User: Which surface of the bacterial toxin MazF5 does this 63-residue minibinder cover?

Target: MNRGEVRWYSFKPPDKRRPVLILTRNSAISFLNDVTIAPVTSNIRDIPSEIVIGPEDGMPYHCAVNFDHIQTVSKDRLGELIATLSDDKMAEAGVAICFALGVEI

Starting binder: SWREEAERLARTDPIRAEMLRLAKEGLGITDDIMERFLRYSPENRRAFVEFFAARLERRRRRQ

Co-folded model of the target and the binder:
């Protein structure tokens, strides 16, 4: 399990499972019980707090990662690996994350 | 090309002009980011420009 992986995530019932992007740094993942994630949605809104990913990234369809809804979740709720985003895509995600959180560094 | 269209629009749109100028400052504004920026709403384009302008200002204060 590494930062930049897109995995299935099981929300509490009655919610459906959905893909999530792992954001927690690799140096912490093995020691923590929880990880920070952002949800994936098929509803692409073309807003600065999202990135767009698709088949070129290993996803089955075009979708967006929504950094306005970052959450900390238990690792036990993370399922199978769907895709691993490239370093370039994760750099793009970094810009969107900082925008979503108001981090102007 | 999107670059030619962006430059044409920037002649009459101060927000697009400012974003093109900021793209030259080494703030991580890639071609992919610019292409998506052109599809944002006017309000989101303004917010995105303000975000990068603030980053540039903070970098300059540290120099």

Model: It covers a hydrophobic patch formed by the target's helical Val95, Cys98 and Phe99 and its loop residues Ile47 and Pro48. The target's acidic Asp46, Glu92 and Glu104 lie around this patch. The binder meets it with helices 3 and 4 and the loop between them. All structures and outcomes here come from computer predictions evaluated at the interface, not from measurements.

User: What does p.Phe51Leu do to the binder?

Model: Phe51, on helix 4, rests against target Cys98, Phe99 and Glu104. With leucine the modelled interface deteriorates sharply, so the starting design remains the parent, the best design so far on which each variant is built. No reliable bound arrangement emerges, perhaps because leucine cannot span the surface that the ring covers.

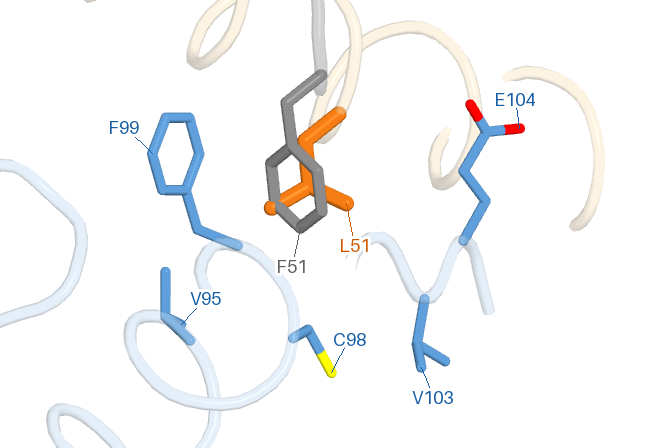
Binder p.Phe51Leu near target Cys98, Phe99 and Glu104, with the old side chain gray, the new one orange and target residues blue. In every panel, a dashed line is a polar contact in that particular model; only those that persist from model to model count as bonds in the text.

User: What about p.Phe48Lys with p.Arg62Ala?

Model: On helix 4, Phe48 contacts target Pro48, Val95 and Phe99, while Arg62 only grazes target Ile105. This variant scores far below the parent and cannot be placed with confidence. Burying a charge in the hydrophobic patch is the likelier problem, although neither substitution is tested alone.

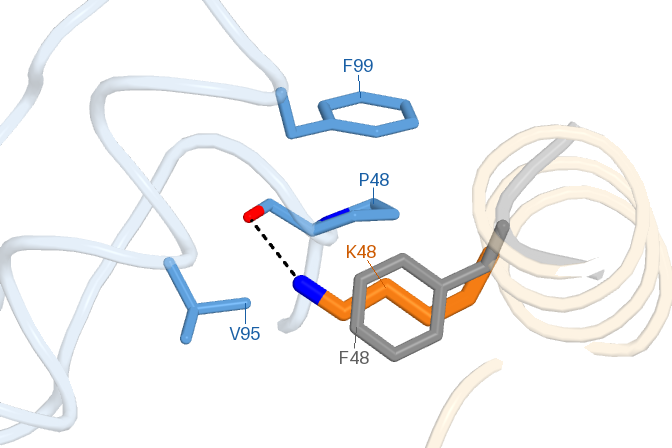
Binder p.Phe48Lys with target Pro48, Val95 and Phe99.

User: How does p.Ala54Arg fare?

Model: Ala54, also on helix 4, lies against target Glu104. The modelled interface improves greatly, and this variant becomes the parent. Arginine keeps the contact and adds a salt bridge to Glu104, so the gain probably comes from placing positive charge beside an acidic side chain.

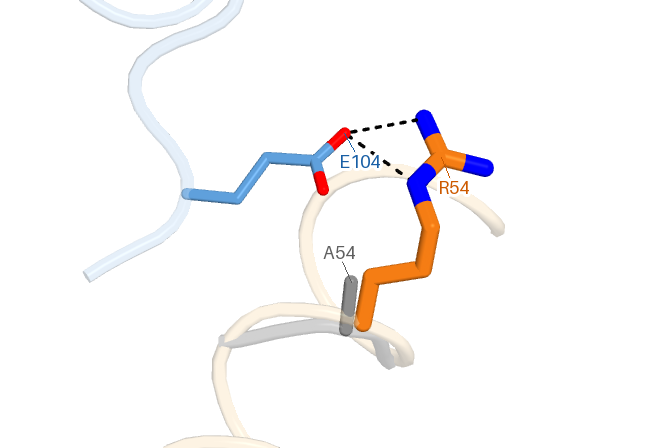
Binder p.Ala54Arg with target Glu104.

User: And p.Arg36Tyr together with p.Asn44Leu?

Model: In this parent, Arg36 on helix 3 touches Val52 in a target strand, and Asn44 on helix 4 touches target Pro48. The pair is predicted to be very damaging and is dropped. The binder's position becomes uncertain. Losing a positive charge near the acidic border may contribute, but either substitution could be responsible.

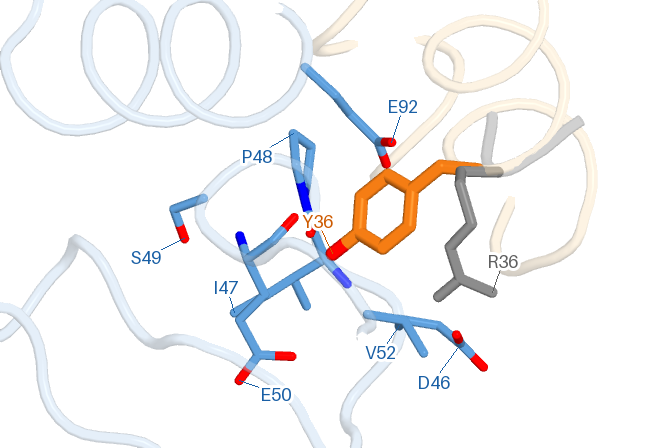
Binder p.Arg36Tyr, overlaid on the parent's pose, near target Asp46, Val52 and Glu92.

User: What happens with p.Arg55Phe and p.Arg58Ala?

Model: Both helix 4 arginines lean on target Glu104. Arg58 forms a salt bridge with it, and Arg55 hydrogen-bonds to the backbone of target Ile105. The variant is expected to be a much weaker binder, so the parent stays. There is no dependable model of the complex, but neither new side chain can supply those polar interactions, which plausibly explains the loss.

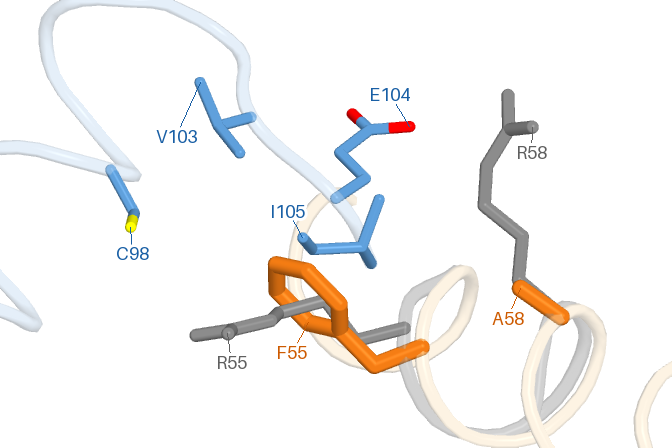
Binder p.Arg55Phe and p.Arg58Ala, overlaid on the parent's pose, near target Glu104 and Ile105.

User: What does p.Tyr40Met change?

Model: Tyr40, in the binder loop between helices 3 and 4, lies across target Asp46, Ile47 and Pro48. Methionine is far inferior by the score and is not kept. It reaches only Pro48, and new hydrogen bonds from binder Arg36 to the backbone of target Ile47 and Glu50 do not compensate. A flat ring seems to cover this target loop better than a flexible chain.

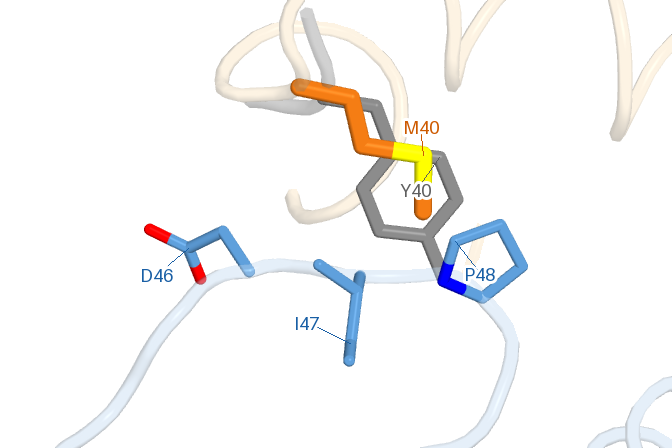
Binder p.Tyr40Met with target Asp46, Ile47 and Pro48.

User: And p.Tyr40Trp at the same position?

Model: This replaces the same tyrosine against target Asp46, Ile47 and Pro48. The variant falls far below the parent in score, with no trustworthy placement on the target. Aromatic character alone is apparently insufficient: tryptophan may be too bulky, or the tyrosine hydroxyl may matter.

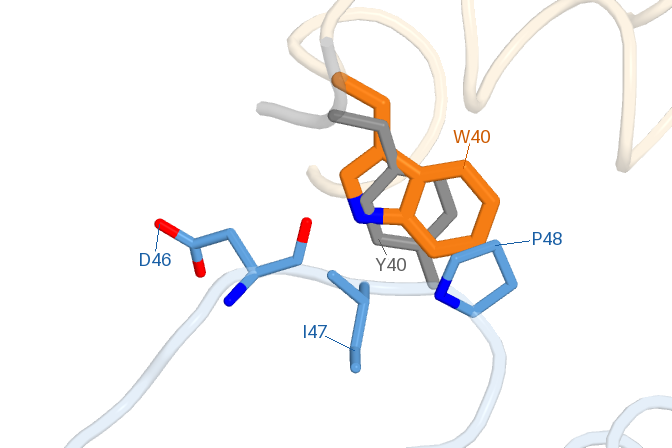
Binder p.Tyr40Trp, overlaid on the parent's pose, with target Asp46, Ile47 and Pro48.

User: How about p.Phe48Asp plus p.Arg55Glu?

Model: Binder Phe48 sits among target Pro48, Val95 and Phe99, and binder Arg55 meets target Glu104 and the Ile105 backbone. The modelled interface deteriorates severely, and both substitutions are discarded. The new contacts cannot be read reliably. Each change is suspect, since one would bury a carboxylate and the other would put negative charge beside Glu104.

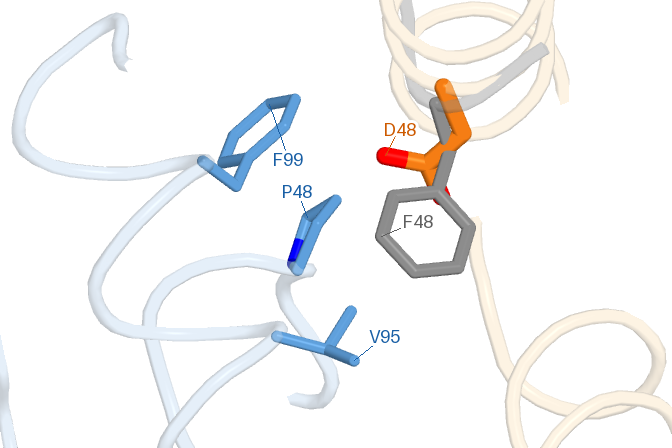
Binder p.Phe48Asp, overlaid on the parent's pose, with target Pro48, Val95 and Phe99.

User: What comes of p.Arg36Asn with p.Tyr40Ile?

Model: Binder Arg36 touches target Val52, while binder Tyr40 covers the target loop from Asp46 to Pro48. A much weaker binder is expected, and the parent is retained. The prediction settles on no clear binding mode. The shorter side chains give up both a charge and a ring, and the costs cannot be separated.

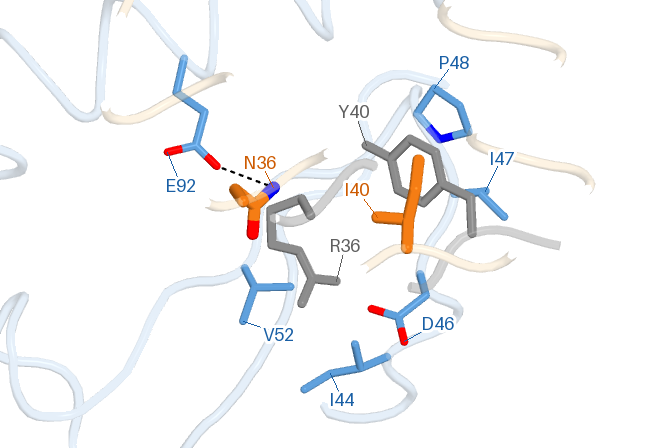
Binder p.Tyr40Ile and p.Arg36Asn near target Asp46, Ile47, Pro48 and Val52.

User: And p.Asn44Met with p.Phe48Trp?

Model: Both original residues contact target Pro48, and Phe48 also reaches target Val95 and Phe99. This combination is predicted to be highly damaging and is set aside. The complex is too uncertain to inspect. Larger side chains may crowd Pro48, so extra hydrophobic bulk need not suit a hydrophobic patch.

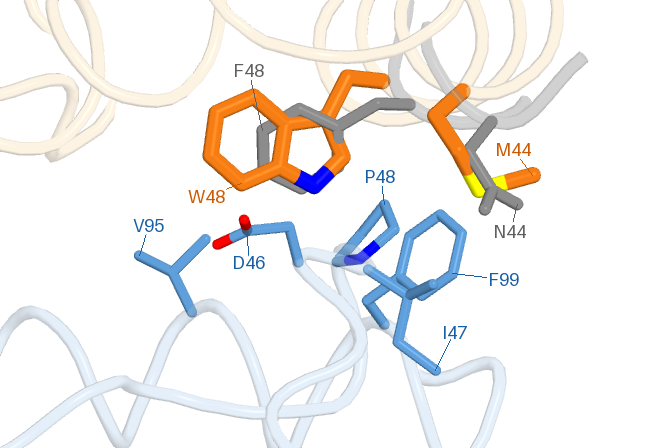
Binder p.Phe48Trp and p.Asn44Met near target Pro48, Val95 and Phe99.

User: What about p.Asp32Ala with p.Glu35Arg?

Model: On helix 3, Asp32 sits close to the like charge of target Glu92, and Glu35 has no consistent contact with the target. The variant scores above the parent and replaces it. Ala32 only brushes Glu92, and Arg35 finds no stable partner. Relief of repulsion and a more positive helix facing an acidic surface are both plausible, so neither substitution gets sole credit.

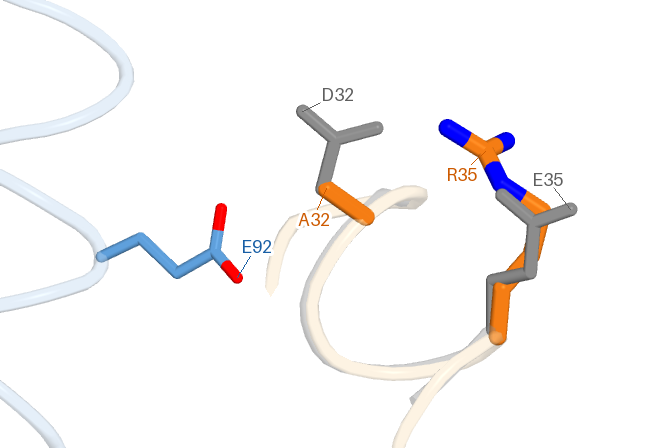
Binder p.Asp32Ala and p.Glu35Arg with target Glu92.

User: How do p.Arg36Tyr and p.Phe51Tyr fare together?

Model: Binder Arg36 now forms a salt bridge with target Asp46 as well as touching Val52, and binder Phe51 still meets target Cys98, Phe99 and Glu104. By the score this variant is greatly inferior, and it goes no further. No convincing bound structure results. Tyrosine at 36 cannot form the salt bridge, while a hydroxyl at 51 may be costly to bury.

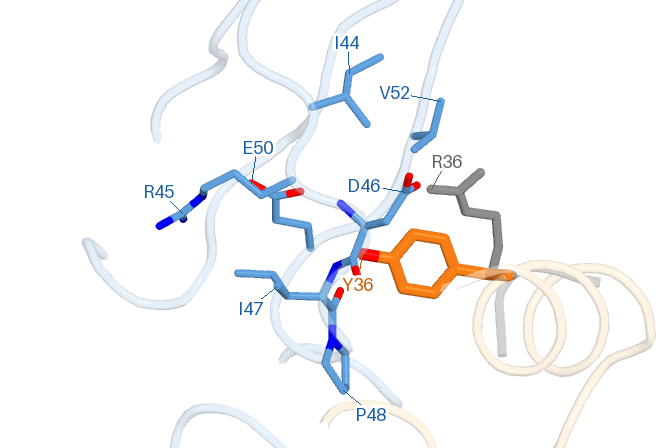
Binder p.Arg36Tyr, overlaid on the parent's pose, near target Asp46 and Val52.

User: What do p.Arg54Lys and p.Arg59Met do?

Model: On helix 4, Arg54 makes its salt bridge to target Glu104, whereas Arg59 has no regular target partner. The pair is predicted to be tolerated, scoring about level with the parent, which stays. Neither new residue holds a steady contact. Binder Phe51 and Arg55 lose their packing against Glu104, and a hydrogen bond from binder Arg58 moves from the backbone of target Glu104 to that of Ile105. Since lysine keeps the positive charge, charge at 54 may matter more than a particular salt bridge.

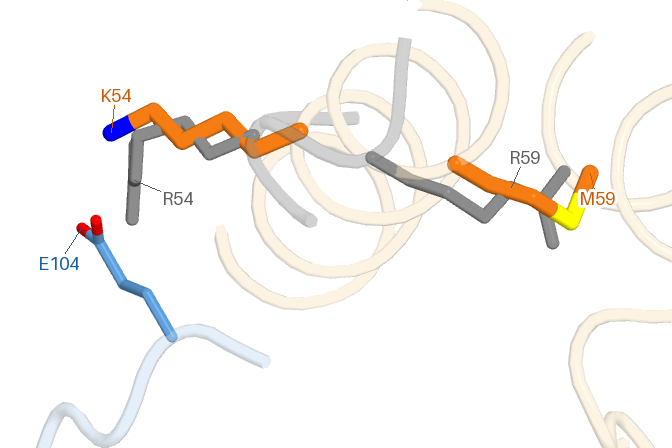
Binder p.Arg54Lys and p.Arg59Met with target Glu104.

User: And p.Ala47Val?

Model: Ala47, on helix 4, touches target Phe99. The score is essentially unchanged, so alanine is retained. Valine meets the same ring, while binder Arg58 loses its hydrogen bond to the backbone of target Glu104. There appears to be room for a slightly larger side chain, but no reward.

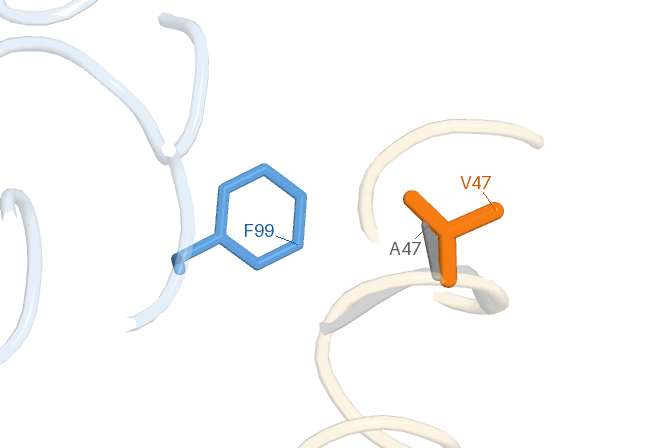
Binder p.Ala47Val with target Phe99.

User: What is the effect of p.Arg16Val?

Model: Arg16 lies on helix 2 and makes no sustained contact with the target. The substitution is predicted to be advantageous and joins the parent. Valine also stays clear of the target. Elsewhere, binder Arg36 gains packing against target Asp46, and binder Arg58 loses its hydrogen bond to the target's Glu104 backbone. These shifts do not clearly explain the gain, which may be indirect.

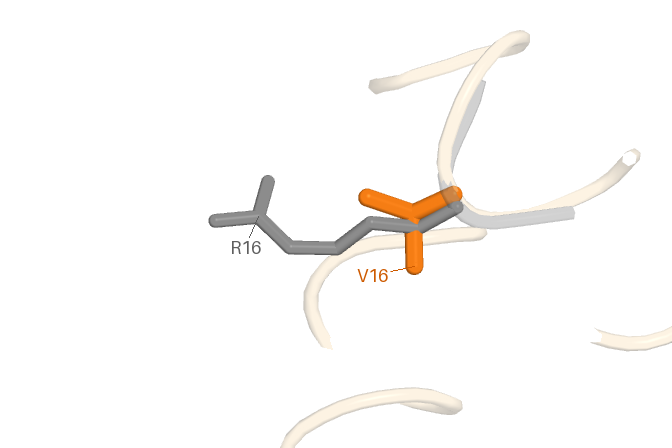
Binder p.Arg16Val, with no target residue near enough to be drawn.

User: What about p.Phe48Ile with p.Phe52Leu?

Model: Both helix 4 rings contact target Val95, and Phe48 also meets target Pro48 and Phe99. The modelled interface deteriorates, so the parent stands. Ile48 keeps Pro48 and Phe99 but loses Val95, which Leu52 scarcely reaches. Binder Ile33 gains contact with target Glu92, and binder Phe51 with target Gly102 and Val103, while binder Arg36 loses its packing against target Asp46. The smaller side chains probably leave Val95 poorly covered.

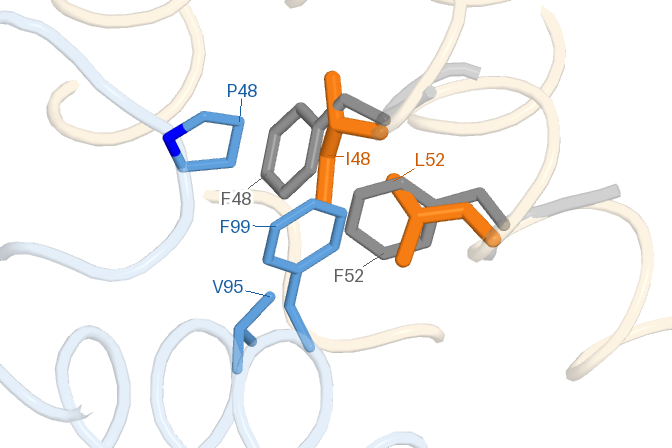
Binder p.Phe48Ile and p.Phe52Leu with target Pro48, Val95 and Phe99.

User: Which design ranks highest overall?

Model: The one carrying p.Arg16Val, p.Asp32Ala, p.Glu35Arg and p.Ala54Arg. It scores far above the start, and its interface is predicted with confidence.

Its sequence: SWREEAERLARTDPIVAEMLRLAKEGLGITDAIMRRFLRYSPENRRAFVEFFARRLERRRRRQ

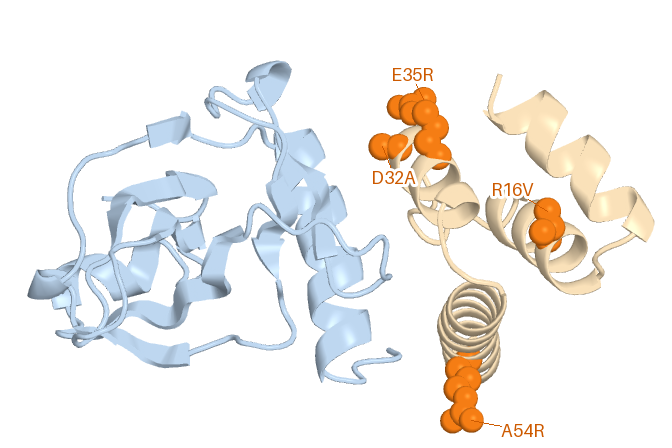
The whole final complex, with the target pale blue, the binder pale orange and side chains that differ from the start as orange spheres.

User: What does this target want from a binder?

Model: The predictions favor a closely fitted aromatic core with a positively charged rim. In the core, binder Phe48, Phe51 and Phe52 cover the target helix bearing Val95, Cys98 and Phe99, helped by binder Ile33 and a small residue at 47. Binder Tyr40 covers the target loop around Pro48, with binder Asn44 alongside.

On the rim, binder Arg36 and Arg39 pair with target Asp46, while binder Arg54, Arg55 and Arg58 gather around target Glu104. Lysine appears acceptable at 54. The binder also scores better with Ala32 and Arg35 together, and with Val16 for unclear reasons.

The predictions disfavor leucine at 51 and methionine or tryptophan at 40. With less certainty, because the evidence comes from paired substitutions, they also argue against charge or altered size at 48, a smaller residue at 52, loss of the arginines at 36, 55 and 58, and acidic side chains facing the target's acidic border.